# Sequence changes in a nanobody against a Nocardioides PqqD family protein

Target, a PqqD family protein from Nocardioides: MRIDDTTTLRRNPSALGTSTGDTMVLLDERGEYLELNPVGVSVWECLEQPTTFGALVLLLATEYGAAAAQVRGDVLPFLDELAERGLVLLT

Starting nanobody (VHH): QVQLVESGGGLVQAGGSLRLSCAASGFTFSTSSMGWYRQAPGKQRELVAAIGSRGNANYADFVKGRFTISRGNAKNTVYLQMNSLSVEDTAVYYCATIRLRRKSSDRPDYWGQGTQVTVSS

Modelled complex:
């Protein structure tokens, strides 16, 4: 699955999550758990509403004071995994 | 209670400029990240620009250096200077908070009511 700046990302409505302090655990549709670190939680929070990948990168870069290119490189592999597990839907 | 009130929209000729303002109250403005979004009829709302509490700004690619986001913490106001406007910039522009580094997801982002920008050719 190819993600570019115009790809809309959204949470799968069937995904279940629970917070564990500064982190979160998601349950994918196969019943496997995925633990999110704080940056992963920020990504998940950003997707409370449908959001394009370009917008997600800009929001994270702004909030963390990081370069957009760095955020893009860090976040893209993570989004690929969320999509692979069916936790995030791409359109 | 939180209020975000946009102003400065209107009708402008292509190539023209507008400056939008967003007056904020009811929360700690100086430590909050803020954004400008826009929504054209029949389209999804899209991020235009964002500014962090330290003044660090980021822009969507379509801005192409034409817009500048800034903040006046003493006035609890965020601004969007829009230059070289084209018909594609016609939309309702919204000011909003950006809240990504908090554990409490019970607190949604706050949104203004929007201000219309119309660019005529």
């Amino acid at each position: 699955m190819r993600i570019d700046d115009t790809t809309t990302l959204r949470r799968n409505p069937s995904a279940l999550g629970t917070s564990t302090g500064d982190t979160m655990v998601l349950l994918d549709e196969r019943g496997e758990y995925l633990e999110l670190n704080p940056v992963g939680v920020s990504v998940w929070e950003c997707l409370e509403q449908p959001t394009t990948f370009g917008a997600l990168v800009l929001l994270l870069a702004t909030e963390y004071g990081a370069a957009a290119a760095q955020v893009r490189g860090d976040v893209l592999p993570f989004l690929d995994e969320l999509a692979e597990r069916g936790l995030v839907l791409l359109t | 209670q939180v209020q975000l009130v946009e102003s400065g929209g209107g009708l402008v000729q292509a190539g023209g400029s507008l400056r939008l303002s967003c007056a904020a109250s009811g929360f700690t403005f100086s430590t909050s990240s803020m954004g400008w979004y826009r929504q054209a009829p029949g389209k999804q709302r899209e991020l235009v620009a964002a500014i962090g509490s330290r003044g660090n700004a980021n822009y969507a690619d379509f801005v192409k250096g034409r817009f500048t986001i800034s903040r006046g913490n003493a006035k609890n106001t965020v601004y969007l200077q829009m230059n070289s406007l084209s018909v594609e910039d016609t939309a309702v522009y919204y000011c909003a908070t950006i809240r990504l580094r908090r554990k409490s997801s019970d607190r949604p982002d706050y949104w203004g009511q929007g201000t219309q920008v119309t660019v005529s050719s």

The site centred on two helical stretches of the target. One carried hydrophobic Ala55, Leu58 and Leu59, followed by polar Thr62 and acidic Glu63. The other carried Val41, Ser42, Glu45 and Cys46, and led into a loop. Numbering is sequential along each chain, with no antibody scheme.

All structures here, and all gains and losses, were computed rather than measured. Each candidate was made from the current lead and compared with it. Replaced residues always belong to the binder, and their contact partners to the target.

## N56Q + Y59V

In CDR2, Asn56 hydrogen-bonded to the backbone of target Thr62, and Tyr59 grazed Leu58. These replacements left the nanobody a weaker predicted binder.

No reliable bound arrangement emerged. Glutamine's extra methylene may have misplaced the amide, though the valine could also have been responsible.

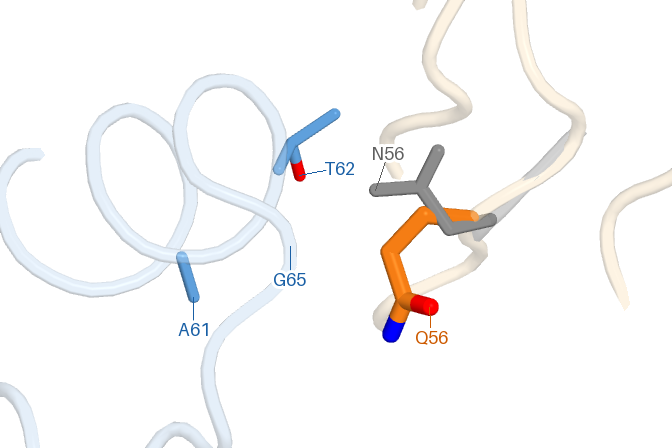
N56Q beside target Ala61, Thr62 and Gly65, with the old side chain gray, the new one orange and target residues blue. Dashes in these pictures mark polar contacts in a single prediction; the text follows the consensus of the predictions, so the two can differ.

## R54Y + Y59F + R101Y

Arg101 in CDR3 lay against target Glu63 and Tyr64. In CDR2, Tyr59 brushed Leu58 and Arg54 had no lasting partner. With these replacements, the modelled hold on the target loosened sharply.

The binder could not be placed with confidence. Removing two positive charges from a binder facing an acidic surface was a plausible cause.

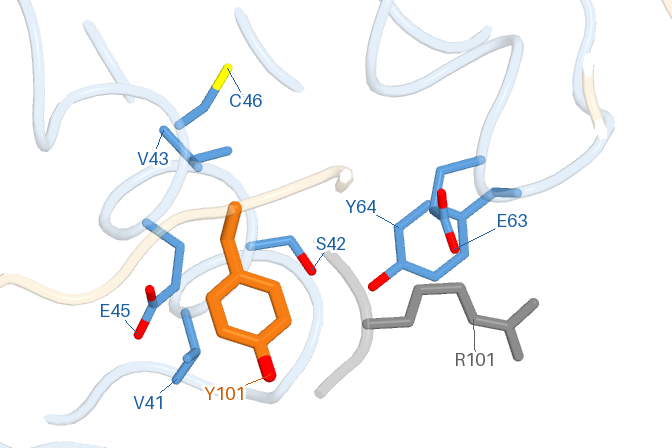
R101Y overlaid on the earlier pose, near target Ser42, Glu63 and Tyr64.

## A50M + N58E + Y59F + L100F

In CDR2, Ala50 touched target Thr62, Asn58 hydrogen-bonded to Thr62 and rested on Leu58, and Tyr59 skimmed Leu58. Leu100 in CDR3 nestled among target Cys46, Leu59, Leu60 and Glu63, its backbone bonding to Ser42. This candidate performed far worse than the current lead in the predictions.

Its docking was uncertain. Methionine and phenylalanine may have crowded positions 50 and 100, while glutamate brought negative charge toward an acidic target.

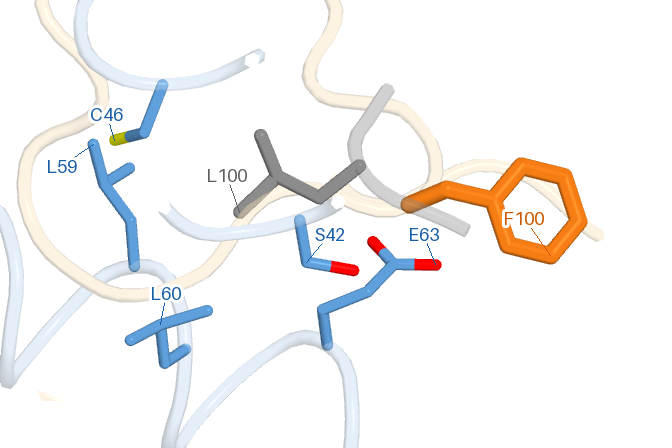
L100F overlaid on the earlier pose, among target Cys46, Leu59, Leu60 and Glu63.

## R54S + L100H + R101H + S105Y

Leu100 bridged the two target helices, Arg101 met Glu63 and Tyr64, Ser105 just reached Glu45, and Arg54 had no regular contact. With the replacements in place, the binder was predicted to underperform the current lead by a wide margin.

No dependable complex was found. Histidine is shorter than arginine and mostly neutral, so it may have suited the Glu63 region poorly.

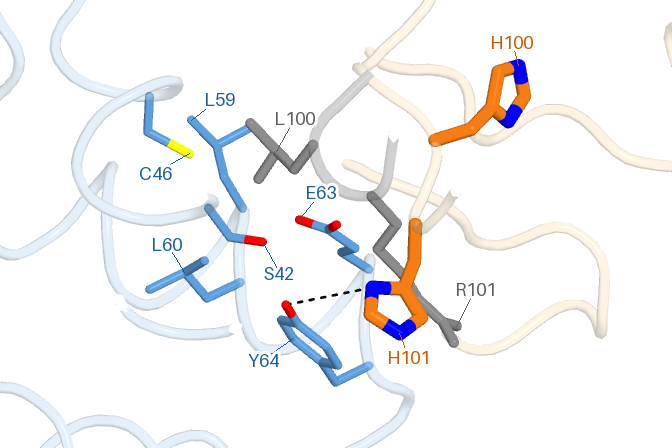
R101H and L100H with target Cys46, Leu59, Glu63 and Tyr64.

## R99N + R107H + D109P

None of these three CDR3 residues touched the target consistently. Relative to the current lead, still the starting sequence, the replacements raised predicted affinity, and all were carried forward.

Asn99 grazed target Glu63, His107 and Pro109 made no stable contacts, and binder Leu100 gained packing against target Ser42. Those small differences hardly explained the gain. Proline may have restrained the loop, or losing the aspartate may have eased repulsion.

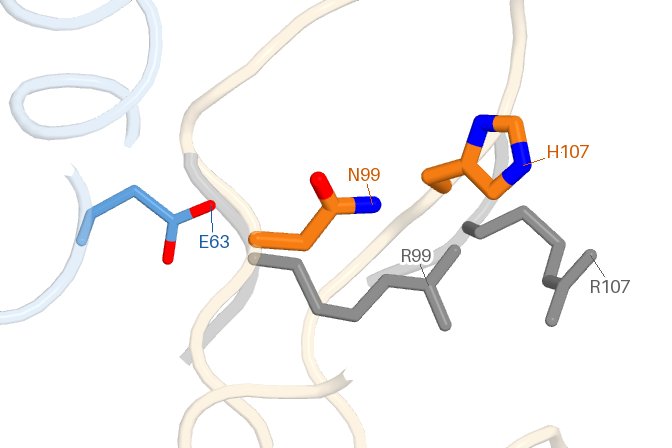
R99N and R107H with target Glu63.

## I98L + H107R + P108I

In CDR3, Ile98 rested on target Leu59, while His107 and Pro108 lacked steady partners. The replacements produced a much weaker binder by computation.

Leu98 still met target Leu59, Arg107 reached Val41 and Glu45, and Ile108 stayed unengaged. However, binder Leu100 lost its packing on target Ser42 and Leu60. Different branching at 98 or the loss of a proline may have unsettled the loop.

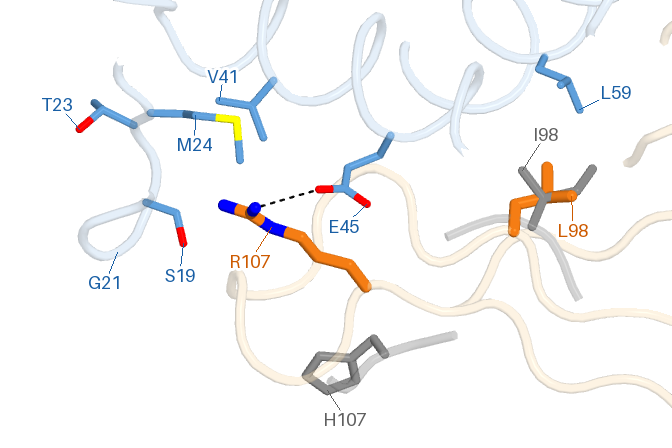
H107R and I98L with target Val41, Glu45 and Leu59.

## I98L + K103F + D106G + P109T

Of these CDR3 residues, only Ile98 had a persistent contact in the current lead, with target Leu59. With the four replacements, the predicted grip slackened greatly.

There was no trustworthy pose to inspect. I98L was again a suspect, but adding glycine and removing proline could also have made the loop costlier to order.

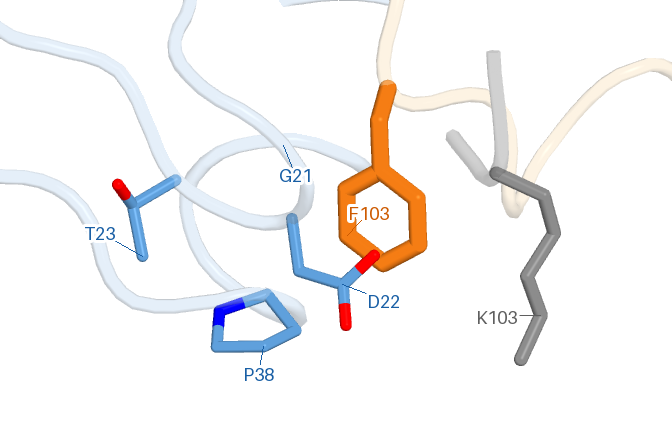
K103F overlaid on the earlier pose, near target Gly21, Asp22, Thr23 and Pro38.

## A57T + L100N + S104D + P108R

Leu100 contacted target Ser42, Cys46, Leu59, Leu60 and Glu63. Ala57 in CDR2, and Ser104 and Pro108 in CDR3, had no regular partners. In the modelling, this candidate did better than the current lead and took its place.

The binder shifted. Asn100 and Arg108 made backbone hydrogen bonds with target Glu45, while Thr57 and Asp104 remained unengaged. Binder Gln44 met target Pro50, binder Asn99 settled against Glu63, and binder His107 bonded to the backbone of Gly21. Binder Arg101 lost its packing and backbone hydrogen bond with target Glu63, and binder Asp61 no longer sat near the like-charged target Asp5.

A broader polar interface with less repulsion may have outweighed the lost leucine packing, though no single replacement could be credited.

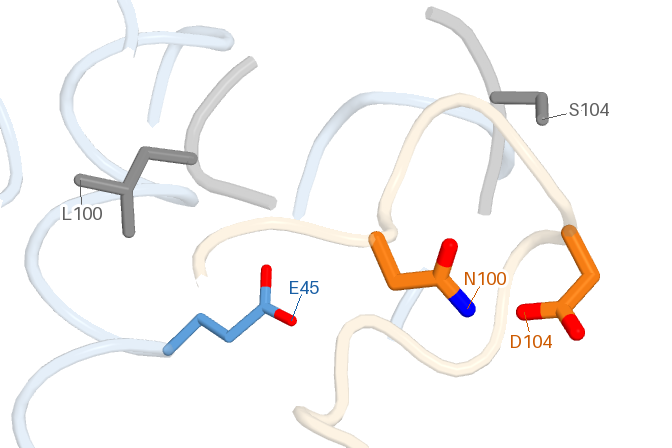
L100N and S104D with target Glu45, the old binder overlaid on the new pose.

## N56R + N58F

Both CDR2 asparagines hydrogen-bonded to target Thr62, and Asn58 also leaned on Leu58. With this pair in place, the binder was expected to fall far short of the current lead.

Its placement was unresolved. Phenylalanine cannot reproduce the amide's hydrogen bond and arginine is much longer, so the pairing with Thr62 probably suffered.

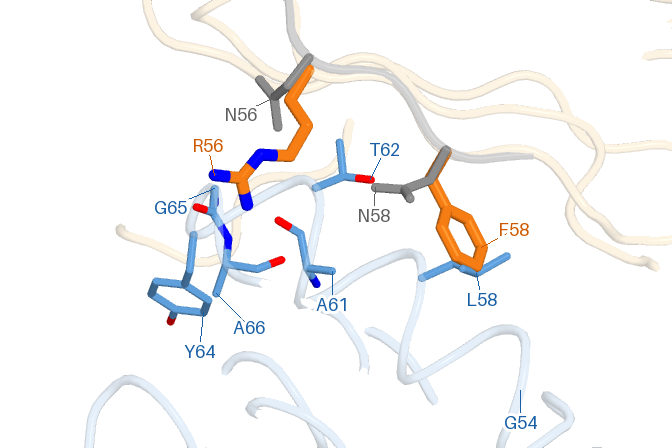
N56R and N58F overlaid on the earlier pose, near target Leu58, Ala61 and Thr62.

## S32T + N99V

Ser32 in CDR1 had no stable contact. Asn99 lay against target Ser42 and Glu63, hydrogen-bonding to the latter. Taking the current lead as the baseline, the pair increased computed affinity, and both were kept.

Val99 retained both packing contacts without the hydrogen bond, and Thr32 found no partner. Binder Ser33 added packing on target Glu63, and binder His107 bonded to target Ser19. The two β-branched residues may have steadied their loops, helping other residues engage.

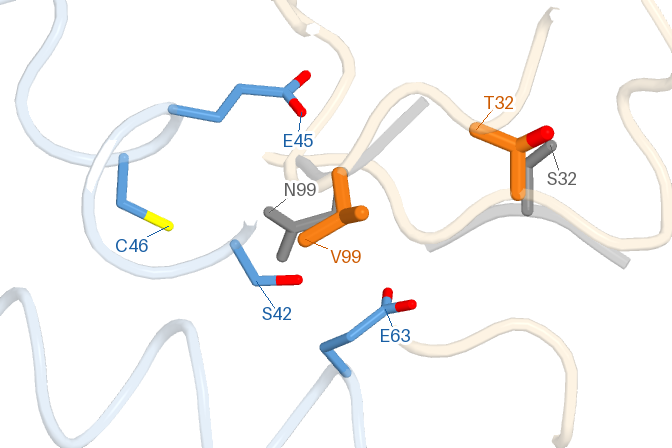
N99V and S32T with target Ser42, Glu45, Cys46 and Glu63.

## G52H + N58S + R101L

Gly52 in CDR2 brushed target Thr62, Asn58 engaged Leu58 and Thr62, and Arg101 by now formed a salt bridge with Glu63. With these replacements, the modelled hold became much looser.

No convincing pose resulted. Leucine cannot form the salt bridge, serine may have been too short to reach Thr62, and histidine may have crowded it.

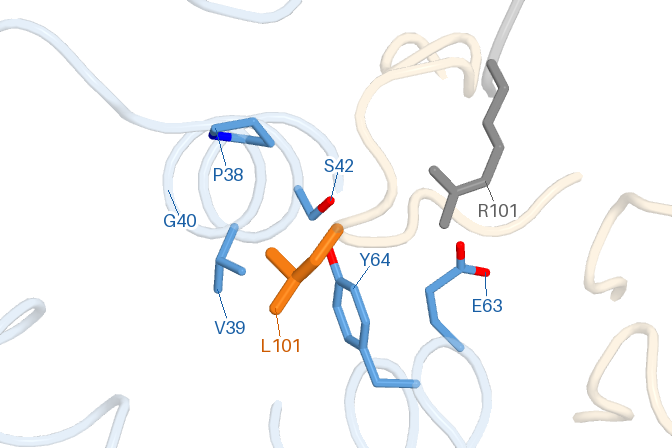
R101L overlaid on the earlier pose, near target Ser42, Glu63 and Tyr64.

## G52R + I98L

Gly52 lightly touched target Thr62, while Ile98 sat against Leu59 and Thr62. This candidate was predicted to fare far worse than the current lead.

Its binding mode was unclear. Position 52 may have had little room for a large side chain, and I98L had now appeared in three large losses, although never alone.

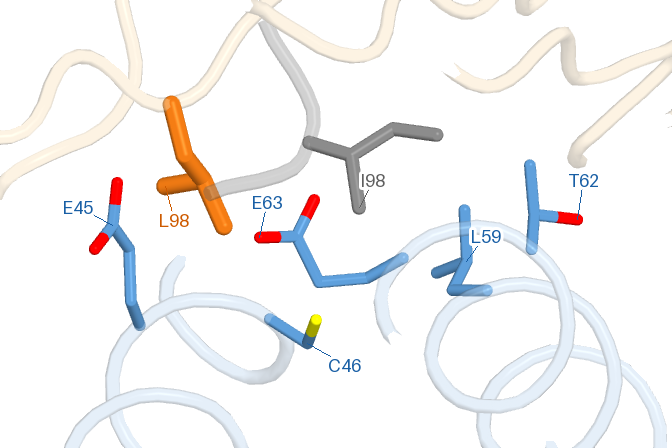
I98L overlaid on the earlier pose, near target Leu59, Thr62 and Glu63.

## A50G + N58P + N100V + R101K

Ala50 and Asn58 contacted target Thr62, with Asn58 also on Leu58. Asn100 had a backbone hydrogen bond to Glu45, and Arg101 paired with Glu63. Carrying these replacements, the binder trailed the current lead by a large computed margin.

The complex could not be modelled reliably. Glycine and proline removed groups that met Thr62, a likely cost. Lysine kept the positive charge, but the accompanying changes obscured whether it could stand in for arginine.

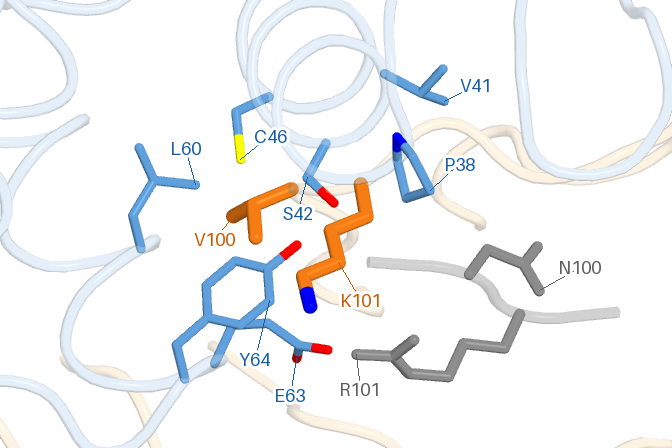
N100V and R101K overlaid on the earlier pose, near target Ser42, Cys46 and Glu63.

## S33N + D106T + P109V

Ser33 in CDR1 touched and hydrogen-bonded to target Glu63. In CDR3, Asp106 grazed Ser19, and Pro109 rested on Glu45 and Glu48. Compared with the current lead, the replacements lowered predicted affinity steeply.

Asn33 scarcely reached Glu63, Thr106 had no steady partner, and Val109 made a backbone hydrogen bond to Glu48. Binder Arg101 gained a backbone bond to target Glu63, but binder Gln44, Val99 and Asn100 lost their respective contacts with Pro50, Glu63 and Glu45. Binder Asp61 again approached target Asp5. The scattered losses suggested a poorer overall fit.

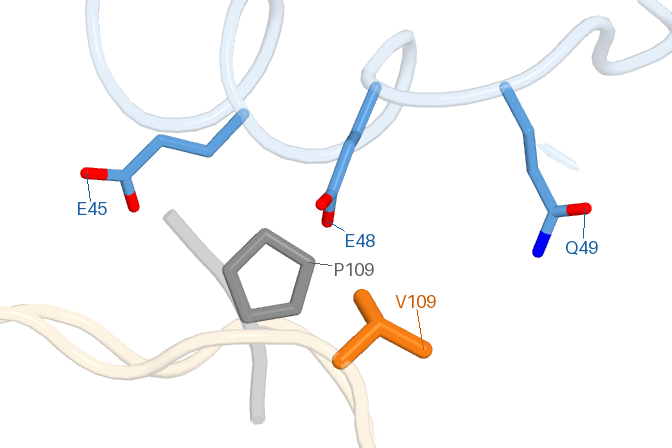
P109V with target Glu45, Glu48 and Gln49.

## S33H + H107Y + P109Y

Ser33 bonded to target Glu63, and Pro109 lay on Glu45 and Glu48. His107 touched Val41 and hydrogen-bonded to Ser19 and the Gly21 backbone. The replacements left a far weaker predicted binder.

All three rings made contact: His33 with target Glu63, Tyr107 with Glu45, and Tyr109 with Cys46 and Glu48. Yet the hydrogen bonds from positions 33 and 107 vanished, as did the links of binder Gln44, Val99 and Asn100 to target Pro50, Ser42 and Glu45, respectively. Aromatic packing apparently could not make up for them.

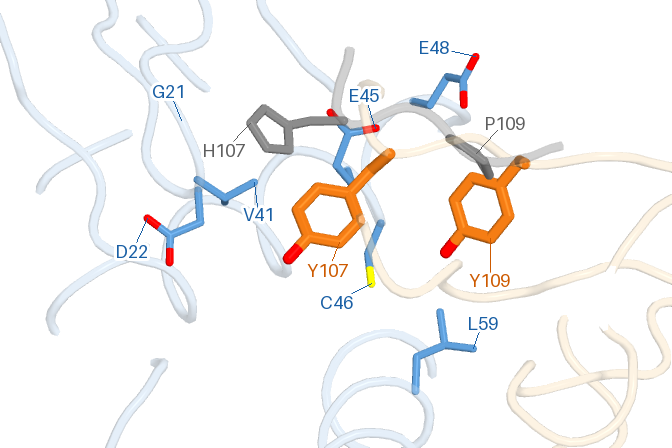
H107Y and P109Y with target Gly21, Val41, Glu45, Cys46 and Glu48.

## S33R + V99K

Both old residues touched target Glu63, with Ser33 supplying a hydrogen bond and Val99 also meeting Ser42. With this pair, the computed hold weakened drastically.

No credible pose was obtained. Although both side chains complemented the glutamate's charge, they may have been too long or too close to binder Arg101, which already paired with it.

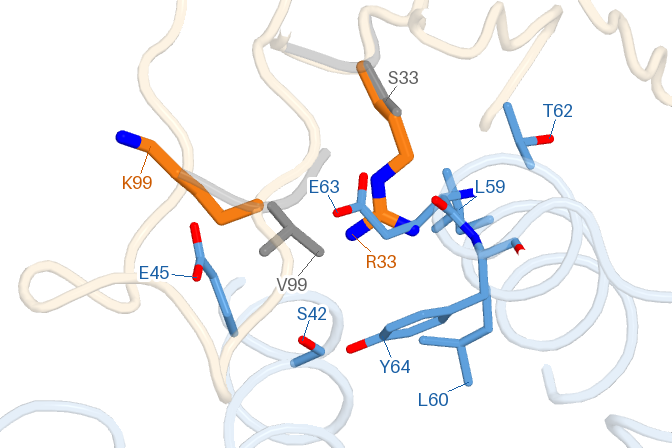
S33R and V99K overlaid on the earlier pose, near target Ser42, Thr62 and Glu63.

## The resulting design

The best design was the lead established by S32T + N99V. Relative to the start, it carried S32T + A57T + R99V + L100N + S104D + R107H + P108R + D109P. It was predicted to bind far better, with a confidently modelled interface.

Final sequence: QVQLVESGGGLVQAGGSLRLSCAASGFTFSTTSMGWYRQAPGKQRELVAAIGSRGNTNYADFVKGRFTISRGNAKNTVYLQMNSLSVEDTAVYYCATIVNRRKDSDHRPYWGQGTQVTVSS

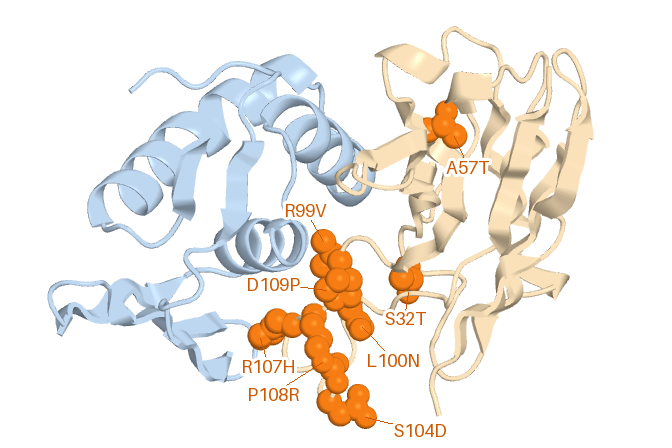
The whole final complex, with the target pale blue, the binder pale orange and side chains that differ from the start as orange spheres.

## What this target wants from a binder

Because replacements always came in groups, the preferences at individual positions are inferences.

Along the target helix from Ala55 to Tyr64, the predictions favored keeping the original chemistry. Binder Leu47 and Ile98 covered the hydrophobic patch, small Ala50 and Gly52 sat by Thr62, and the amides of Asn56 and Asn58 hydrogen-bonded to it. Target Glu63 was best served by a small hydroxyl at binder position 33, a compact valine at 99 and an arginine salt bridge from 101.

Elsewhere, they favored a CDR3 with Asn100 making a backbone bond to target Glu45, His107 bonding to Ser19 and Gly21, and Pro109 against Glu45 and Glu48. Binder framework residues Gln44 and Trp111 extended the interface over target Glu48 to Pro50.

The predictions argued against enlarging binder positions 33 or 52, replacing Asn56, Asn58 or Arg101, swapping Ile98 for leucine, or giving up His107 and Pro109 once installed. Every predicted gain involved reworking CDR3 while preserving the residues that held target Thr62.